# Editing a minibinder against a Chryseobacterium DUF669 protein

The target was a DUF669 domain-containing protein from Chryseobacterium.

Target sequence: MEKFNILKNDDPLDIQIIADTVKPAQTLVYKVKGDSYELLTSSKKTFDGNIAYNAFHEIIFEKITDKIGSLKDWKLRIVTFVNSLPASVKNKADFEEYVLDGNVNMKYTLKEKTNIQEYGVLKETDFVLNKFNEGIIIKDIEMS

Starting binder: SLYELIKRNGYARAGALEDYVKEDPAYKKYEAELDRLRAEIDATPATEEGEDRLQDLLLQILEILFKIYDAKKAAQ

The predicted pose of the binder on its target:
């Protein structure tokens, strides 16, 4: 699991997520601890008349807490749903390759003042595919 | 309708995660709660107020499926 090392409990935390794809996509950001889940934010853009997804979306350095110490021992779970995958994507391994080939460019950035960490999909990322050609990209980041 | 689009998309998202987790032994622990939430979805009217409730219920299903996902990952 990837980590973010908290410097000072009273610092705020900002998040930026970029999901660059031509496919309909949406991102949800949770904090998770044991059985406790809380949705912190989600991508805000909706396509005209399409309530489900945007082809490109970005959460731009949104402050998700005034005091990052409140997230100590939680993990952030960043979940991106990608719809309308081509028929050639038939299983989890195909979806992973589809993403790693650059068809879904993910960038995750956490910012505690000057402490800035970037994450990508090359490492510690889980991929789930359903039978309806919808994929899920799951990035967990432990707050410690 | 917006109600039907929300329901279809929400079930598609839940279905993706459910297919991944349904064979895990931990699934049985939450099966009754999932069934209760599905029943509540079926009882939710196709109104603007119902649309908001439907989204909330679908998010609750997704949270439960992620709990099973975590249990599955921990057992690996």
């Amino acid at each position: 699991m990837e980590k973010f090392n908290i410097l000072k409990n009273d610092d705020p935390l900002d998040i930026q997520i970029i999901a660059d794809t031509v496919k309909p996509a949406q991102t949800l950001v949770y904090k998770v601890k044991g059985d406790s889940y809380e949705l912190l934010t989600s991508s805000k853009k909706t396509f005209d008349g399409n309530i489900a997804y945007n082809a490109f979306h970005e959460i731009i350095f949104e402050k998700i807490t005034d005091k990052i110490g409140s997230l100590k021992d939680w993990k952030l779970r960043i979940v991106t749903f990608v719809n309308s995958l081509p028929a050639s994507v038939k299983n989890k391994a195909d979806f992973e390759e589809y993403v790693l080939d650059g068809n879904v460019n993910m960038k995750y950035t956490l910012k505690e003042k000057t402490n800035i960490q970037e994450y990508g999909v090359l490492k510690e990322t889980d991929f789930v595919l359903n039978k309806f050609n919808e994929g899920i990209i799951i990035k967990d980041i432990e707050m410690s | 309708s917006l109600y039907e689009l929300i329901k279809r998309n929400g079930y598609a998202r839940a279905g993706a995660l459910e297919d991944y987790v349904k064979e895990d032994p931990a699934y049985k622990k939450y099966e009754a709660e999932l069934d209760r939430l599905r029943a509540e979805i079926d009882a939710t009217p196709a109104t603007e107020e119902g649309e908001d409730r439907l989204q909330d219920l679908l998010l609750q299903i997704l949270e439960i499926l992620f709990k099973i996902y975590d249990a599955k990952k921990a057992a690996q």

All structures and changes in binding described here were computed predictions, and none was checked by experiment.

## Step 1: V21→M/E63→I

V21→M/E63→I made the binder more likely to bind, by the model, and the result became the parent sequence, the base for further edits. On helix 3, E63 had rested against target Y37, whereas I63 reached both Y30 and Y37. A nonpolar side chain plausibly suited those rings better than a carboxylate. Position 21, on helix 1, made no steady target contact either way, though the edits were not tested apart.

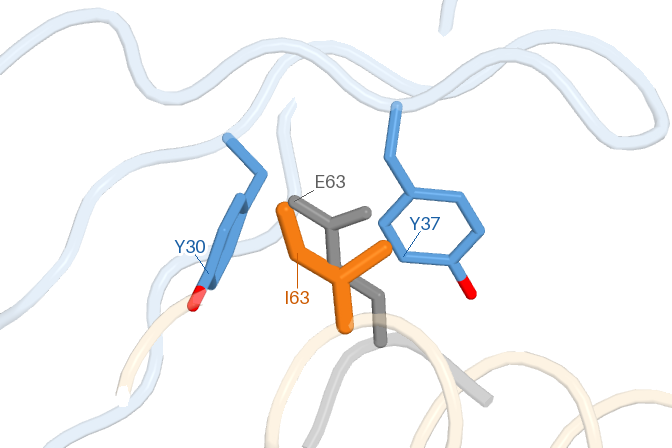
E63→I beside target Y30 and Y37, with the old side chain gray, the new one orange and target residues blue. Here and below, any dashes link polar atoms that lie close in one sampled model; the text goes by what most predictions agree on, which may be fewer bonds.

## Step 2: A12→T/A16→I/L59→H

With A12→T/A16→I/L59→H, predicted binding became more likely again, and all three edits were carried forward. On helix 3, L59 had touched target L28, while H59 packed against target Y30 and hydrogen-bonded to it. On helix 1, T12 kept alanine's contact with target F132 and added a backbone hydrogen bond to N130, and position 16 switched from target K131 to N130. The pose also shifted, bringing binder L62 and F66 onto Y30, so no single edit could be credited.

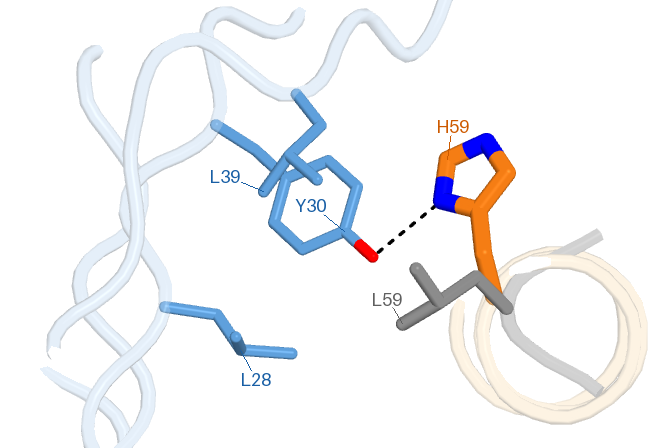
L59→H with target L28, Y30 and L39.

## Step 3: I16→A

I16→A left the modelled chance of binding about the same, and the parent sequence stayed. Isoleucine had packed against target N130, which alanine only grazed. That packing apparently contributed little here.

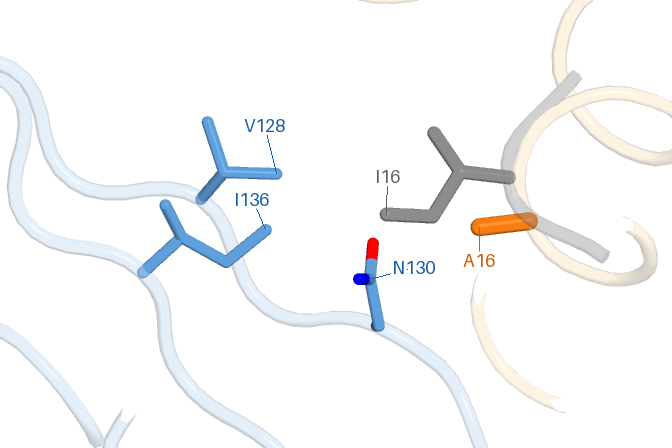
I16→A with target V128, N130 and I136.

## Step 4: R13→Y/D19→E/D70→N

The model rated R13→Y/D19→E/D70→N far less likely to bind and could not place it reliably. In the parent sequence, R13 had touched target F81 and formed a salt bridge with E134, and D19 had paired with target K131. D70, on helix 3, had a hydrogen bond to target Y37 and a salt bridge to R77. Neutral asparagine could not supply that charge, one possible cause among several.

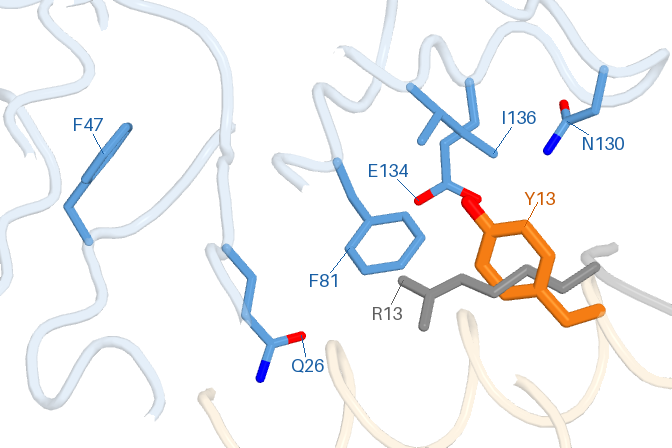
R13→Y with target Q26, F47, F81, N130, E134 and I136.

## Step 5: I16→A/Q55→L

I16→A/Q55→L was far less likely to bind, by the model. A16 again barely reached target N130. On helix 3, Q55 had brushed target Q26, and leucine found no steady partner. Binder F66 also traded target Y30 for I138. Since I16→A alone had been neutral, suspicion fell on Q55→L or the combination.

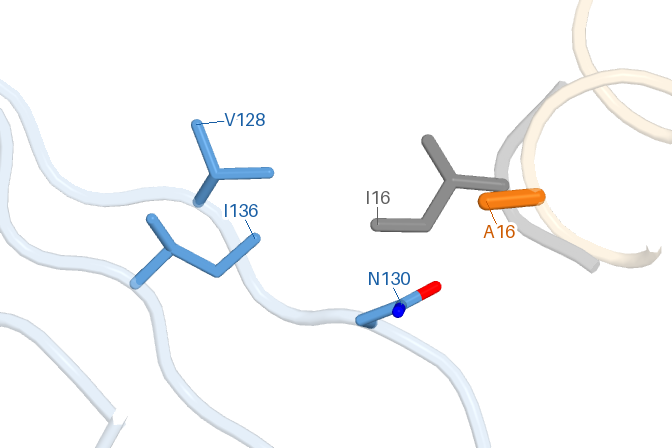
I16→A with target V128, N130 and I136.

## Step 6: L5→I/T12→K/Y69→L

Binding was predicted to be less likely after L5→I/T12→K/Y69→L. Position 5, on helix 1, lost target F47. K12 kept target F132 and reached N83 and E134, but lacked the backbone bond to N130. On helix 3, Y69 had lain against target R77, D126 and I138 and hydrogen-bonded to D126, while leucine touched only V128. Losing the ring and hydroxyl may have accounted for part of the drop.

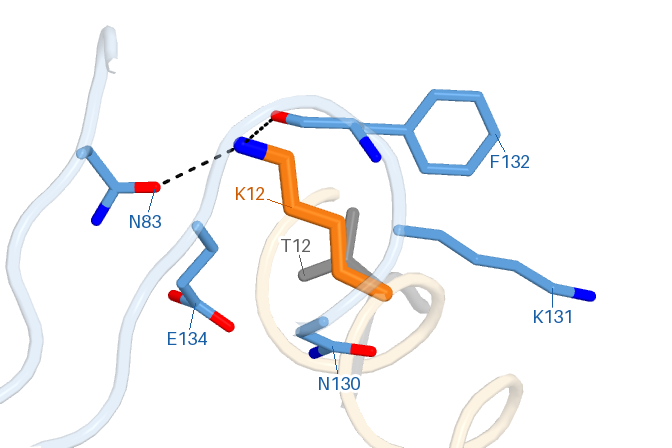
T12→K with target N83, N130, K131, F132 and E134.

## Step 7: T12→M/L62→W

T12→M/L62→W also came out less likely to bind in the model. M12 retained target F132 without the backbone bond to N130. On helix 3, L62 had packed against target Y30 and F81, whereas tryptophan touched F81 and I136, and binder F66 lost target R77. The bulky ring may have disturbed the surrounding packing, though either edit could have been responsible.

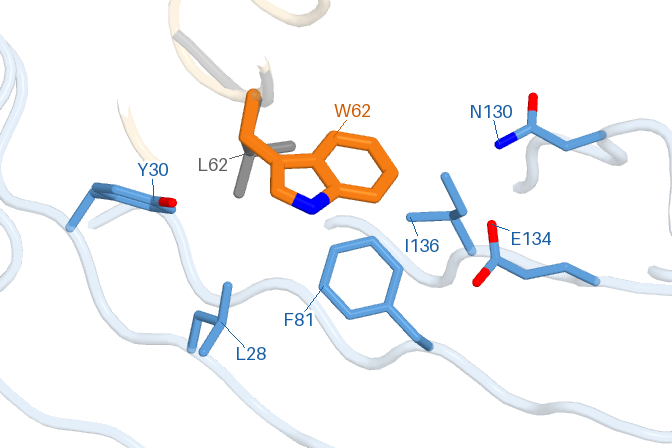
L62→W with target L28, Y30, F81, N130, E134 and I136.

## Step 8: R13→N/F66→R/K73→R

For R13→N/F66→R/K73→R, the model judged binding far less likely and found no dependable arrangement. F66, on helix 3, had nestled among target Y30, Y37, R77 and V79. Arginine there would put a positive charge in a largely nonpolar site next to another arginine, a plausible problem. R13's salt bridge was removed too, while K73 had only skimmed target D126.

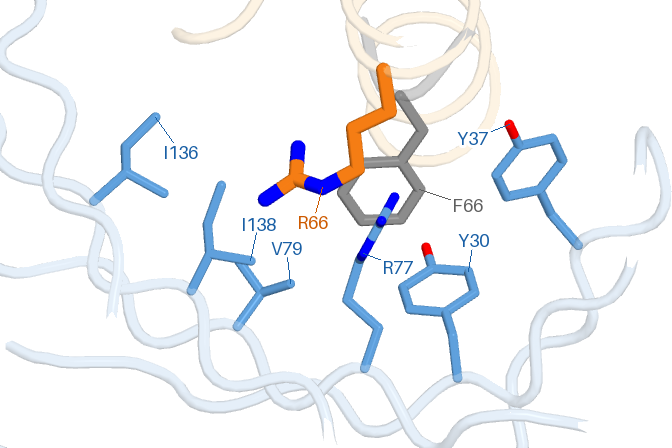
F66→R, laid onto the parent sequence's pose, with target Y30, Y37, R77, V79, I136 and I138.

## Step 9: T12→L/K67→V/D70→L

T12→L/K67→V/D70→L was likewise far less likely to bind, by the model, with no trustworthy pose. T12 had contacted target N130 and F132, and K67, on helix 3, had leaned on target Y37. Leucine at 70 could replace neither the hydrogen bond to Y37 nor the salt bridge to target R77. As in step 4, a large drop accompanied the loss of this aspartate.

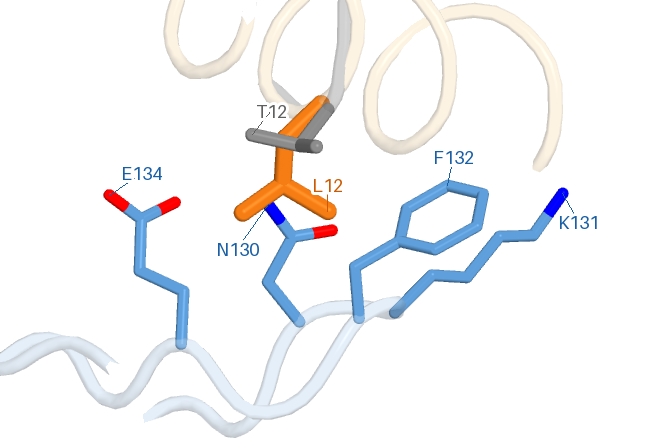
T12→L, laid onto the parent sequence's pose, with target N130, K131, F132 and E134.

## Step 10: E18→K/Y69→V

The computed likelihood of binding fell with E18→K/Y69→V. Valine gave up tyrosine's packing and hydrogen bond, leaving a faint contact with target D126, and was probably too short for the site. Position 18, on helix 1, had no steady target contact in either form, but its neighbour D19 lost the salt bridge to target K131, so the charge reversal may have mattered too.

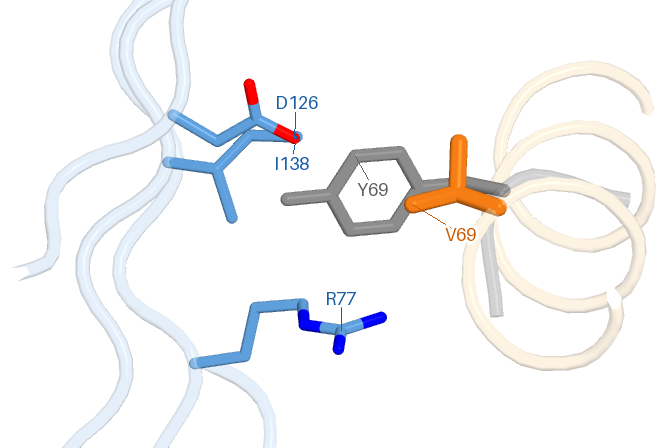
Y69→V with target R77, D126 and I138.

## Step 11: Q55→L

Q55→L alone made the binder less likely to bind, by the model. Only glutamine's glancing contact with target Q26 disappeared, which hardly explained the result. The drop was smaller than in step 5, suggesting that I16 mattered more once Q55 was gone.

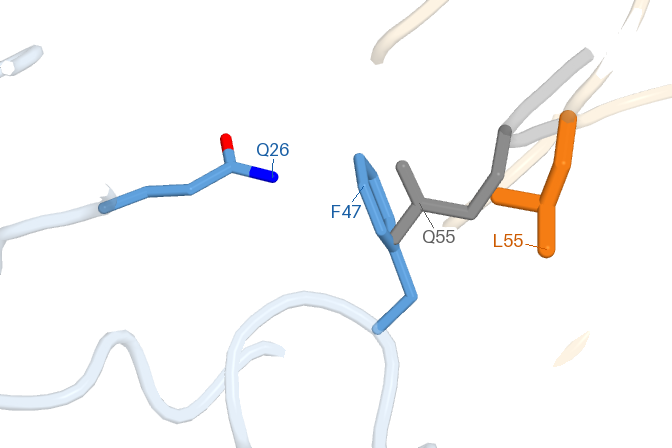
Q55→L with target Q26 and F47.

## Step 12: N9→D/Y20→F/Y69→E

N9→D/Y20→F/Y69→E was predicted to be far less likely to bind. On helix 1, N9 had been only lightly in touch with target N83 and E134. Aspartate gained a salt bridge to target K45 but sat close to the similarly charged E134. F20 lost tyrosine's slight contact with target V128, and E69 merely grazed V128 in place of Y69's interactions. The pose shifted, and binder F66 left target Y30. The new salt bridge evidently did not offset the other changes.

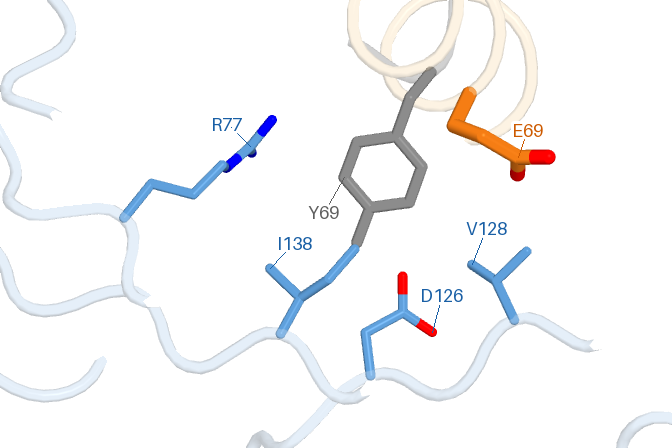
Y69→E with target R77, D126, V128 and I138.

## Step 13: I16→Y/Y69→M/K73→N

By the model, I16→Y/Y69→M/K73→N made binding far less likely. Y16 kept target N130, added K131 and hydrogen-bonded to E134, while position 73 remained marginal to target D126. M69 packed on target V128 and I138 but lost R77 and D126. Every replacement of Y69 had lost the hydrogen bond to D126 and fared worse, which pointed to the tyrosine's importance, although other edits were always present.

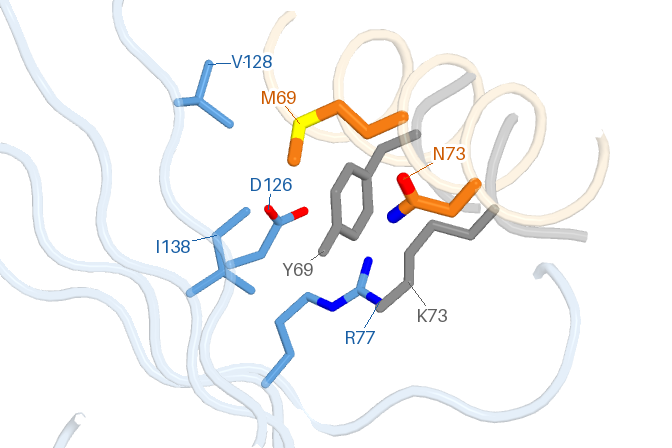
Y69→M/K73→N with target R77, D126, V128 and I138.

## Step 14: R13→A

R13→A made the design far more likely to bind, by the model, and gave a new parent sequence. Alanine kept the contact with target F81 and gave up the salt bridge to E134. The pose shifted: binder R8 now paired with E134, binder L5 packed on target P24 and A25, and binder T12 left target F132. The long arginine had perhaps kept helix 1 from settling into a better position.

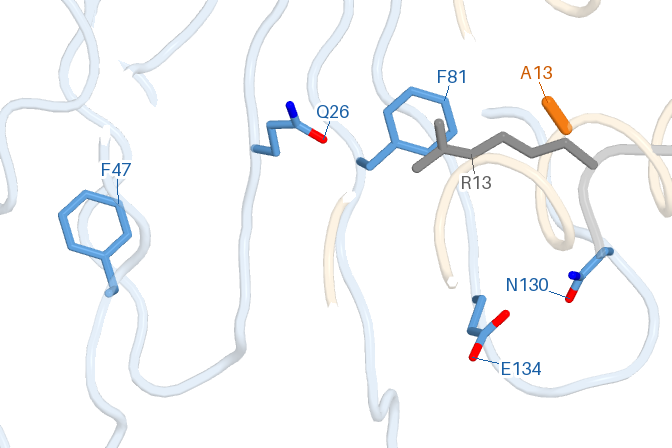
R13→A with target Q26, F47, F81, N130 and E134.

## Step 15: I6→T

I6→T was about as likely to bind as the parent sequence in the model, and was not kept. On helix 1, threonine turned a slight contact with target Q26 into a hydrogen bond, and binder R8 gained one to target S84. Binder L5 and L65 lost their packing on target P24 and I136, respectively, so gains and losses may have cancelled.

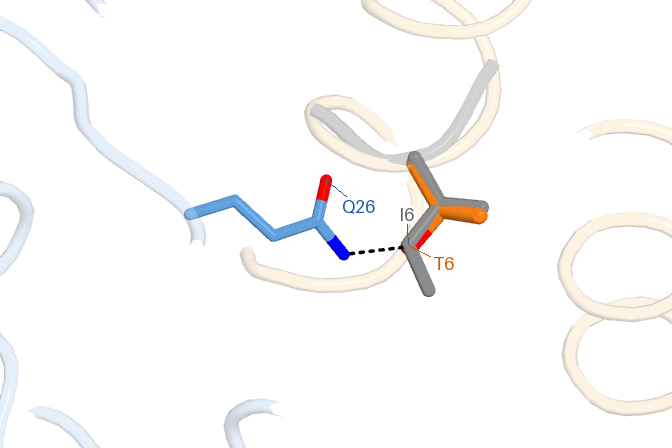
I6→T beside target Q26.

## Step 16: D70→L

With D70→L alone, predicted binding became far less likely, and no credible pose remained. The edit removed the carboxylate that had engaged target Y37 and R77, presumably leaving those polar groups facing a hydrocarbon side chain. This supported the suspicion raised in steps 4 and 9.

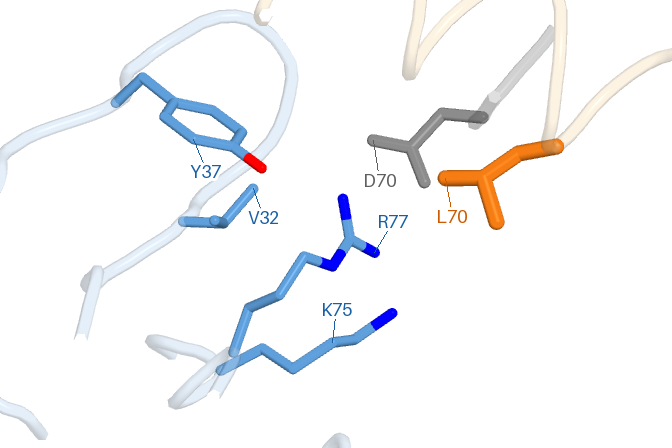
D70→L with target V32, Y37, K75 and R77.

## Step 17: D19→Q/Q55→L/K67→F

The model saw no real change in the chance of binding with D19→Q/Q55→L/K67→F, so the parent sequence stood. D19 had only skirted the target's L129–K131 stretch, whereas Q19 hydrogen-bonded to the backbone of L129 and K131 and packed on N130. L55 lost the hydrogen bond that Q55 made to target S42 in this pose, and F67 touched target Y37 less than lysine had. The new bonds may have balanced those losses.

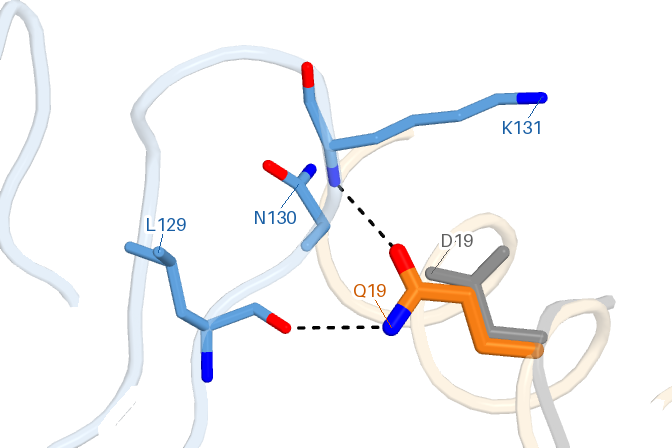
D19→Q with target L129, N130 and K131.

## The resulting design

The best design came from step 14 and carried A12→T/R13→A/A16→I/V21→M/L59→H/E63→I. It had a confidently modelled interface and was predicted to be far more likely to bind than the starting binder.

Final binder: SLYELIKRNGYTAAGILEDYMKEDPAYKKYEAELDRLRAEIDATPATEEGEDRLQDLLHQILIILFKIYDAKKAAQ

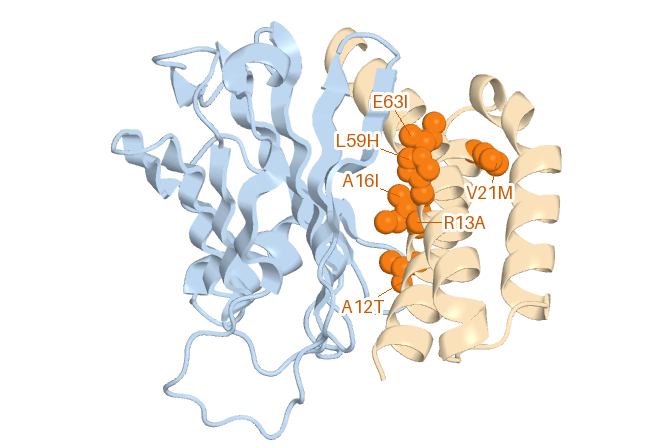
The final complex, with the target pale blue, the binder pale orange and side chains that differ from the start as orange spheres.

## What this target wants from a binder

On helix 3, the predictions favored aspartate at 70 to meet target Y37 and R77, the best-supported requirement. They also favored tyrosine at 69, packing on target R77 and I138 and bonding to D126. Binder L62, I63 and F66 supplied nonpolar packing across target Y30, Y37, V79 and F81, with H59 adding a hydrogen bond to Y30, though these residues were only tested alongside other edits. Glutamine at 55 was preferred to leucine in the one direct comparison.

On helix 1, the model favored a small alanine at 13 against target F81, with binder R8 and T12 engaging target E134 and binder N9 bonding to target Q26 and N83.

The predictions argued against removing the charge at 70 or keeping arginine at 13 and, less conclusively, against replacing Y69 or putting arginine at 66 or tryptophan at 62. Extra hydrogen bonds and salt bridges brought no predicted gain where established packing was lost.